Shaping a minibinder against a nucleotidyl transferase domain

The surface covered by the binder ran along one helix of the target and across the neighbouring strand, with loops at its edges. It mixed hydrophobic patches with charged side chains and exposed backbone. The target was a polymerase nucleotidyl transferase domain-containing protein from Rhodospirillales.

Target sequence: MKTVQDILPPDQAAQVVAYKAAVERELPGRVARVVLFGSRARGDATEDSDYDLAVYVRDMGDRLAVGETLSDAAYEYVLRGVFIRAIPFPASELEQEPHSELAENIAHDGVVVQ

The starting design, a helical minibinder of 65 residues: MDLEEFVEELIEKYVEETGDEDLVEFVADSVRAKFEEHGPSEEIFRKFLYTEFSKYATIIKEMNR

Backbone model:
């Protein structure tokens, strides 16, 4: 299984791993998986490309509120020019066939953040 | 393009894409709070605003599929 350490430069991989840890602190016991997708996962990113992250969350509840928690954790990275776009998904979707174009893209291109 | 025109274009784009005007208010409030607390450069603010609108539009579309 490929991980972000396999495809990103070490400093970039470290930023994404640190972000995951920050999210885990804000949502203790609720983060099932974090998956990098988009241009950084495909290898066609530019220096200014976002880090697109799918964050699979147990006991989602209010998805927009979880989204805001993910944004709050991302903001210190954004201030340093590390543009993280973290999108929450129900953890149950890890066990389902993709049923949107976005979910298909994540399944096809996604790289796990460990 | 000045900042207000940029914001208006993002609002128009994402209201059209999602059909959800409440999204605009939610995103604007969230980003405004962070900007006031930290005061980033206008360049970082524009990028963050775009990222946040794009993110929440994506969430809404996934919720509505």

All structures were models, and every effect on binding came from a calculation on the interface rather than an experiment. Each round mutated the baseline, meaning the best design so far.

Round one put methionine in place of Ile60 and arginine in place of Glu62, and predicted affinity fell. Ile60 had rested on target Leu64, while Glu62 had touched target Phe89 and Leu102 and hydrogen-bonded to Ser100. Arginine might have relieved repulsion from nearby target Glu93, but the variant could not be placed reliably.

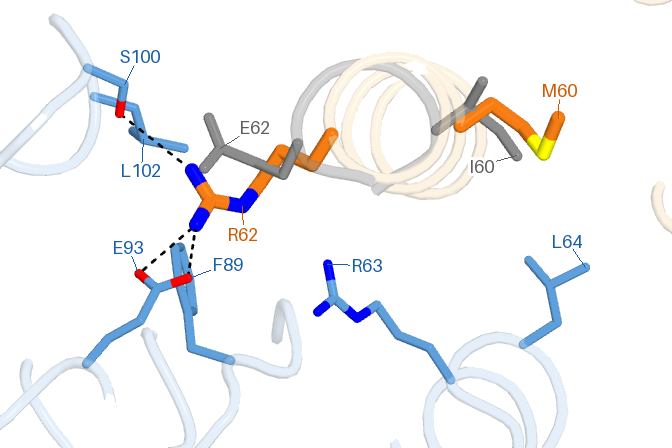
Arginine for Glu62 and methionine for Ile60 near target Leu64, Glu93 and Ser100, with old side chains gray, new ones orange and target residues blue. Throughout, dashed lines are the polar contacts of just the one model drawn; some don't hold up in repeat predictions, and the text doesn't count them.

Round two, with glycine in place of Lys34 and phenylalanine in place of Glu62, came out behind in the prediction. Its binding geometry was uncertain, but glycine could not have kept the lysine's salt bridge to target Asp72, nor phenylalanine the side-chain hydrogen bond to target Ser100.

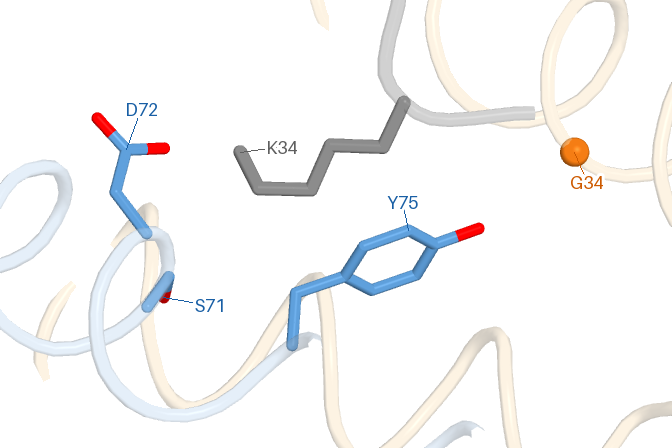
Glycine for Lys34, overlaid on the earlier pose beside target Asp72 and Tyr75.

In round three, tryptophan in place of Lys55 and histidine in place of Arg65 were predicted to weaken binding. Lys55 had hydrogen-bonded to target Ser71 and the backbone of Gly67 and Ala86, and Arg65 had paired with target Glu93. No dependable pose emerged; perhaps the rigid ring fitted poorly between helix and strand.

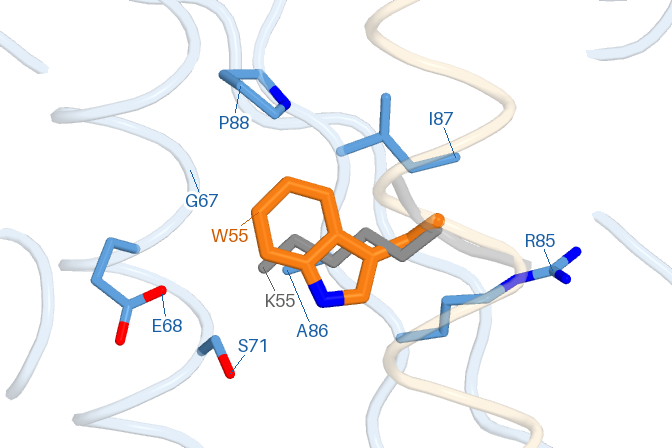
Tryptophan for Lys55 near target Gly67, Ser71 and Ala86.

Round four brought leucine in place of Phe26 and arginine in place of Tyr56. Predicted affinity hardly moved, and the baseline stayed. Both positions lost contact with target Leu64, while the arginine formed a salt bridge with target Glu68, possibly an even trade.

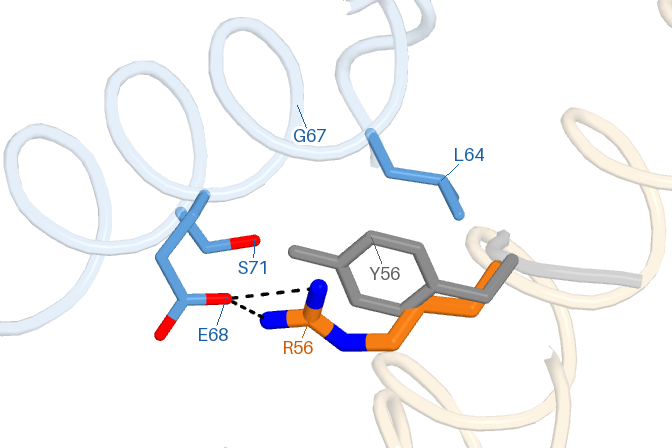
Arginine for Tyr56 near target Leu64 and Glu68.

Round five put glycine in place of Phe48 and glutamine in place of Lys55. Predicted affinity rose, and both were kept. Glycine gave up the ring's packing against target Tyr75 and Val78. Glutamine retained the backbone hydrogen bonds to target Gly67 and Ala86 and added contact with Ile87, while binder Thr51 gained a hydrogen bond to target Asp50. A neutral amide may have been cheaper to bury than a charge, although neither mutation was tested alone.

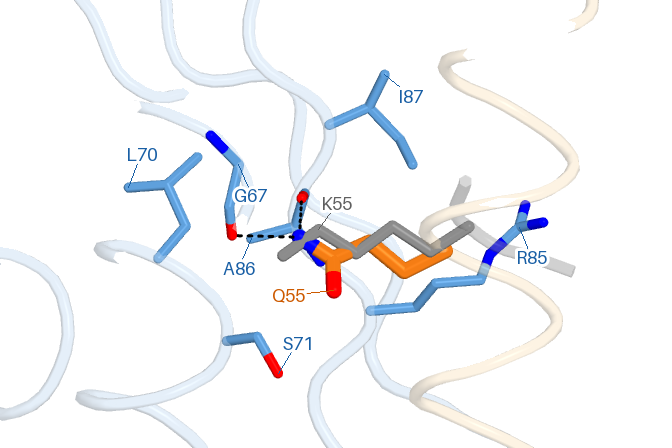
Glutamine for Lys55 near target Gly67, Ala86 and Ile87.

Round six combined leucine in place of Phe26, glutamate in place of Lys34, tyrosine in place of Lys47 and serine in place of Glu52. Predicted affinity decreased sharply, with no trustworthy pose. The lysines had formed salt bridges with target Asp72 and Asp50, so removing both and introducing an acid plausibly spoiled the charge match.

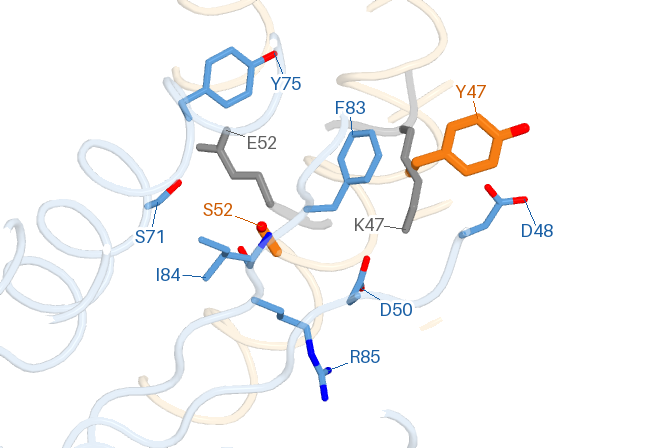
Tyrosine for Lys47 and serine for Glu52, overlaid on the earlier pose beside target Asp50, Ser71 and Phe83.

Round seven combined arginine in place of Ser30, glutamine in place of Lys47, threonine in place of Gly48 and phenylalanine in place of Tyr56. The modelled interface improved, and all four entered the baseline. Where serine had only grazed target Glu68, arginine bridged Glu68 and Asp72 and hydrogen-bonded to Ser71, a natural match for that acidic stretch. Gln47 gave up the salt bridge to target Asp50 but stayed against Phe83, Thr48 met target Tyr75, and Phe56 added contact with target Gly67. Any of these could have contributed.

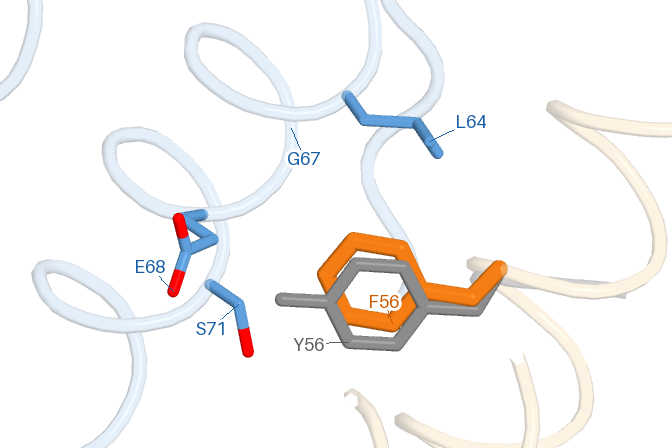
Phenylalanine for Tyr56 near target Leu64, Gly67 and Glu68.

With tyrosine in place of His38 and tryptophan in place of Ile59, round eight saw predicted affinity fall. Tyrosine reached target Tyr75, and tryptophan added a hydrogen bond to the backbone of target Pro88. However, binder Gln55, Phe56 and Ile60 each lost a contact, suggesting that the large ring displaced its neighbours.

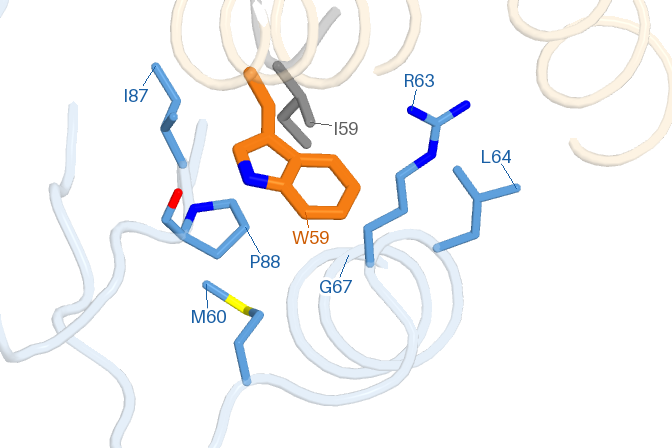
Tryptophan for Ile59 near target Arg63, Leu64 and Pro88.

Round nine, with arginine in place of Gly39 and lysine in place of Glu52, finished level in the prediction and was not kept. The arginine found no lasting partner on the target. Lysine preserved the hydrogen bond to target Ser71, while binder Arg30 lost its own bond to that serine.

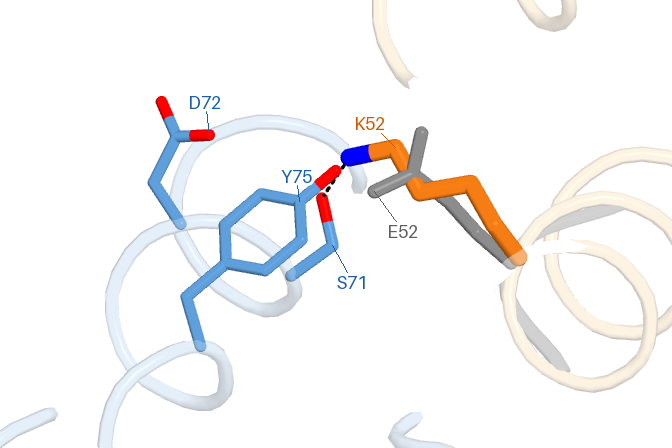
Lysine for Glu52 near target Ser71, Asp72 and Tyr75.

Round ten put glutamate in place of Phe26, tryptophan in place of Arg30, aspartate in place of Glu43 and leucine in place of Ile44. Predicted affinity fell steeply. The complex could not be modelled with confidence, but likely costs were losing the arginine's two salt bridges and setting an acid near target Glu68.

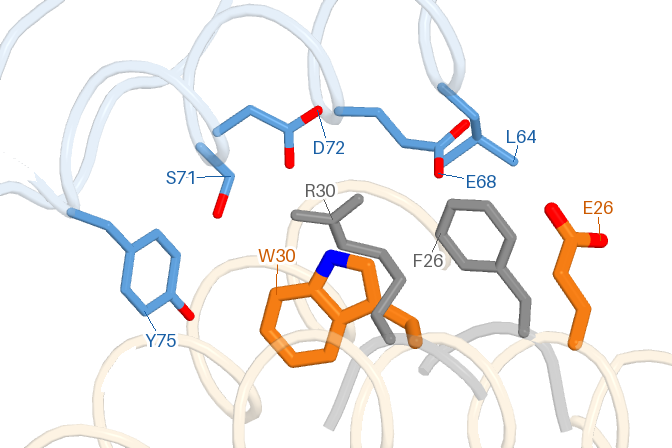
Tryptophan for Arg30 and glutamate for Phe26, overlaid on the earlier pose beside target Glu68 and Asp72.

Round eleven paired arginine in place of Glu21 with lysine in place of Glu52, and the modelled interface deteriorated. Position 21 stayed clear of the target. Lysine gained a salt bridge to target Glu68, but binder Phe26 lost contact with that glutamate and Arg30 again lost its bond to target Ser71, perhaps through competition for the same partners.

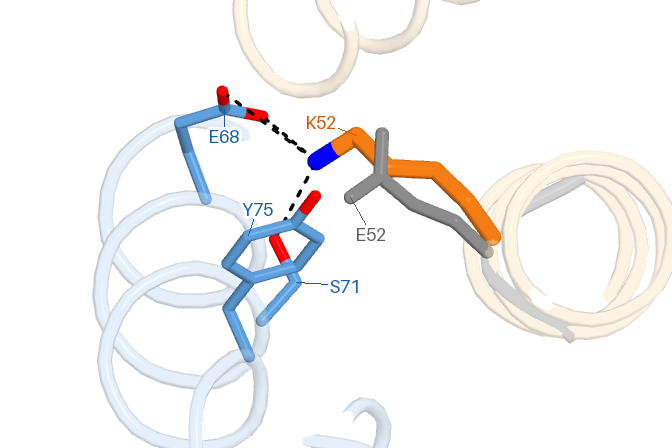
Lysine for Glu52 near target Glu68, Ser71 and Tyr75.

Round twelve paired tyrosine in place of His38 with glutamine in place of Arg65. Predicted affinity increased, and both were carried forward. Tyrosine lay against target Tyr75, where histidine had lacked a steady contact. Glutamine touched target Ser100, giving up the arginine's salt bridge to Glu93 and contact with His99. Tyr38 had also appeared in round eight, which pointed to the tryptophan as the likelier problem there.

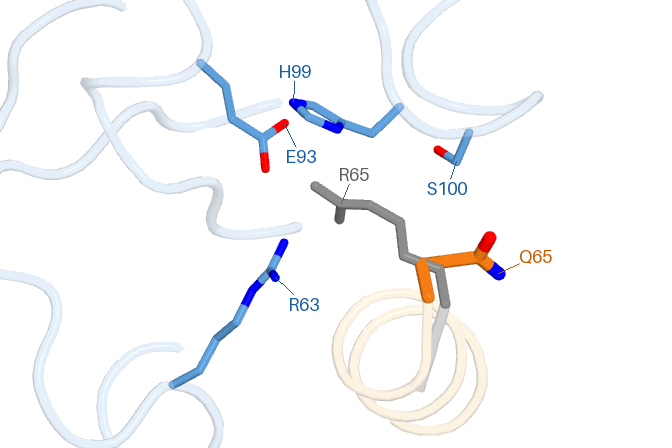
Glutamine for Arg65 near target Glu93, His99 and Ser100.

In round thirteen, histidine in place of Lys34 and phenylalanine in place of Arg46 were predicted to weaken binding greatly. Histidine still touched target Tyr75 but lost the salt bridge to Asp72. Phenylalanine kept none of the arginine's contacts with target Asp48, Asp50 and Phe83. The binder shifted, as might follow from releasing two charged anchors together.

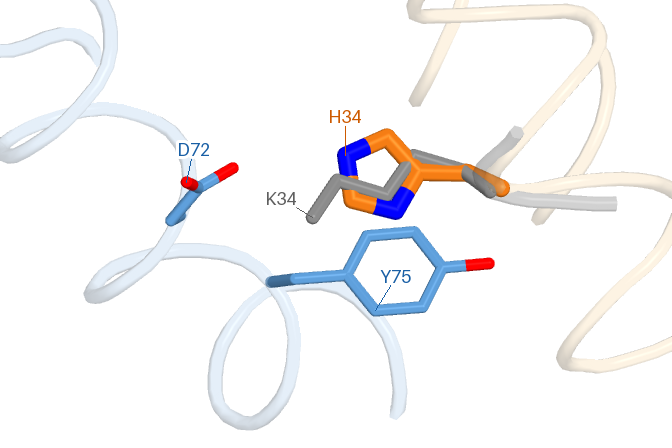
Histidine for Lys34 near target Asp72 and Tyr75.

Round fourteen brought lysine in place of Arg30, lysine in place of Tyr50, valine in place of Thr51 and glutamine in place of Ser54. Predicted affinity decreased. Lys30 kept the salt bridge to target Asp72 but not to Glu68, and binder Lys50 made no stable contact. Positions 51 and 54 lost their hydrogen bonds to target Asp50 and Arg85, so the thinner polar network was a plausible cause.

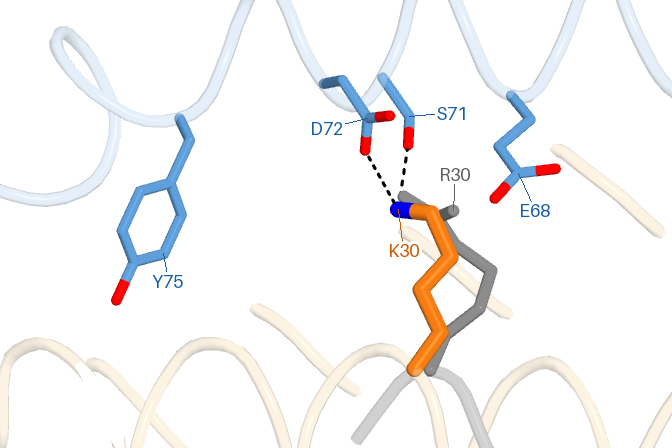
Lysine for Arg30 near target Glu68, Ser71 and Asp72.

Round fifteen, with histidine in place of Tyr38 and glutamate in place of Gln55, came out far behind in the prediction. No reliable pose was found. Since earlier baselines had tolerated His38, suspicion fell on the glutamate, which could not donate hydrogen bonds to the target backbone and would have brought a charge into a sheltered spot.

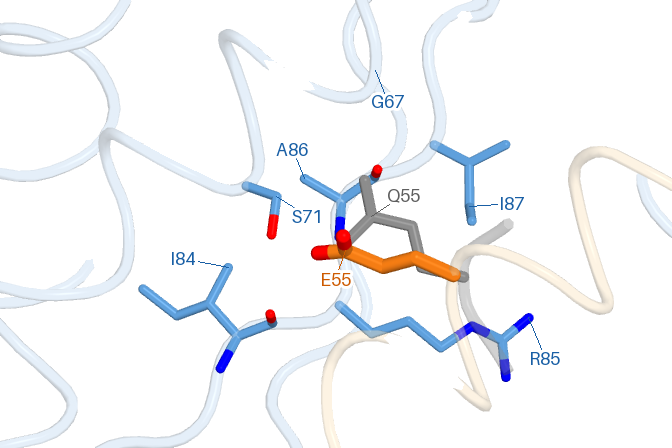
Glutamate for Gln55, overlaid on the earlier pose beside target Gly67 and Ala86.

Round sixteen put tyrosine in place of both Phe26 and Glu62, and the modelled interface deteriorated markedly. Tyr26 hydrogen-bonded to target Glu68 instead of packing against it. Tyr62 stayed beside target Leu102 but lost the hydrogen bond to Ser100 and the contact with Phe89. This echoed the earlier losses on replacing Glu62, though none isolated that position.

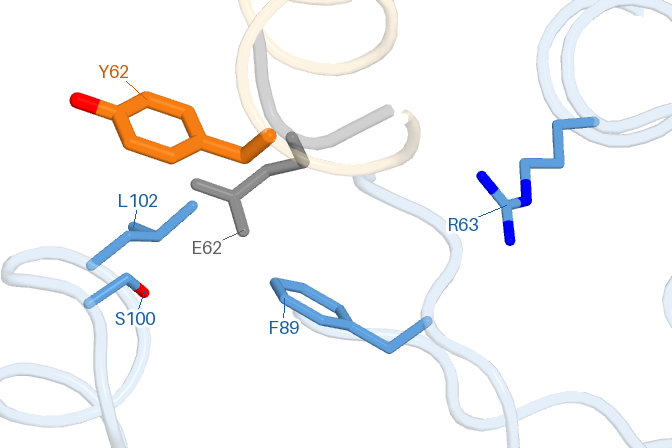
Tyrosine for Glu62 near target Phe89, Ser100 and Leu102.

Round seventeen, with glutamate in place of Tyr50 and lysine in place of Glu52, came out ahead in the prediction and became the baseline. Binder Tyr50 had only brushed target Asp50, and its replacement made no steady contact. Lys52 hydrogen-bonded to both the side chain and backbone of target Ser71 and lay against Tyr75. Elsewhere, binder Gln47 gained a bond to the backbone of target Asp48, while binder Lys34 lost its salt bridge and Tyr38 its packing. The contacts did not clearly explain why Lys52 fared better in this pairing.

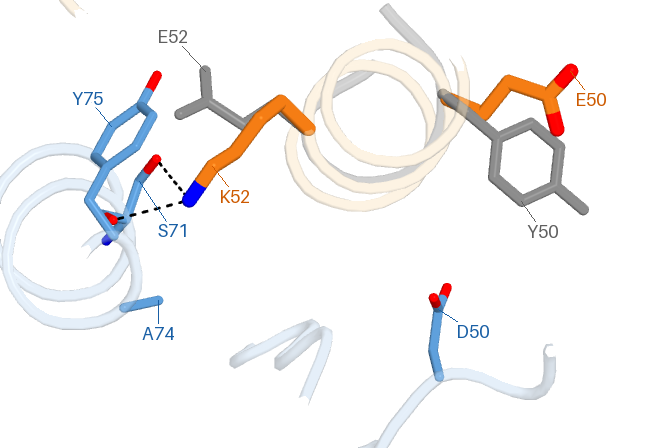
Lysine for Glu52 and glutamate for Tyr50 near target Asp50, Ser71 and Tyr75.

In round eighteen, valine in place of Pro40 and lysine in place of Phe56 were predicted to strengthen binding, and both were kept. Valine only skimmed target Leu79, where proline had packed. Lysine exchanged the ring's contacts with target Gly67, Glu68 and Ser71 for a salt bridge to Glu68, which may have suited this acidic helix better.

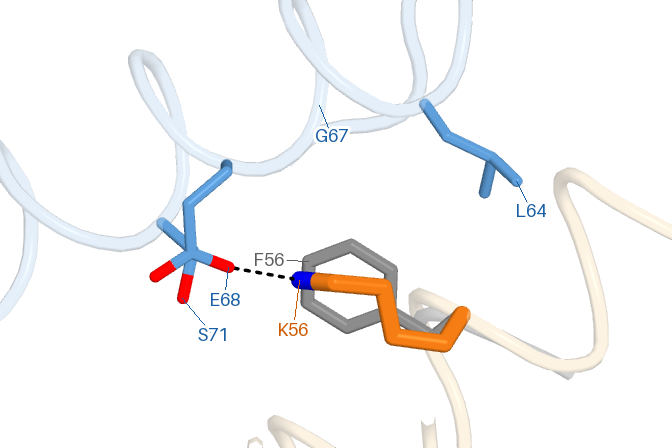
Lysine for Phe56 near target Gly67, Glu68 and Ser71.

Round nineteen put valine in place of Leu23 and proline in place of Val40, and predicted affinity fell sharply. Position 23 lost a faint contact with target Leu64, while proline regained its packing on target Leu79. These small changes did not account for the loss; valine, a poorer helix former than leucine, may have unsettled the binder's second helix.

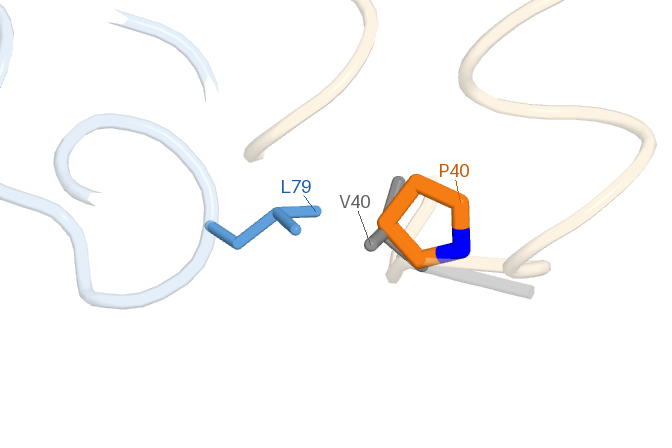
Proline for Val40 near target Leu79.

The best design was therefore the one from round eighteen, which had a confidently modelled interface and came out far ahead of the start in the prediction.

Its sequence: MDLEEFVEELIEKYVEETGDEDLVEFVADRVRAKFEEYGVSEEIFRQTLETKFSQKATIIKEMNQ

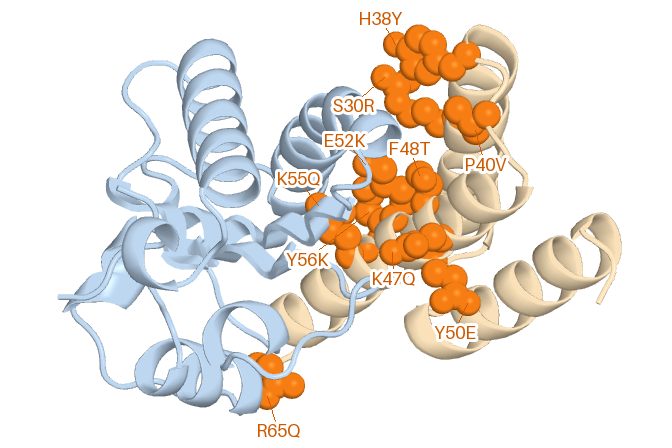
The whole final complex, with the target pale blue, the binder pale orange and side chains that differ from the start as orange spheres.

Taken together, the predictions favored positive charge facing the target's acidic helix: binder Arg30 spanning target Glu68 and Asp72, with Lys56 beside Glu68 and, depending on its context, Lys52 at target Ser71. At the centre they favored neutral hydrogen-bonding side chains, with binder Gln55 reaching the backbone of target Gly67 and Ala86, and the small hydroxyl groups of binder Thr51 and Ser54 meeting target Asp50 and Arg85. Around these, binder Lys34 and Phe35 covered target Tyr75, a medium-sized hydrophobic Ile59 sat against target Leu64 and Pro88, and binder Glu62 held target Ser100.

The predictions went against designs with tryptophan or glutamate at binder position 55, tryptophan at 59, acids at 26 or 34, or replacements for Arg30, Lys34 or Glu62. Because the mutations always came in groups, each of these single-position preferences remained an inference.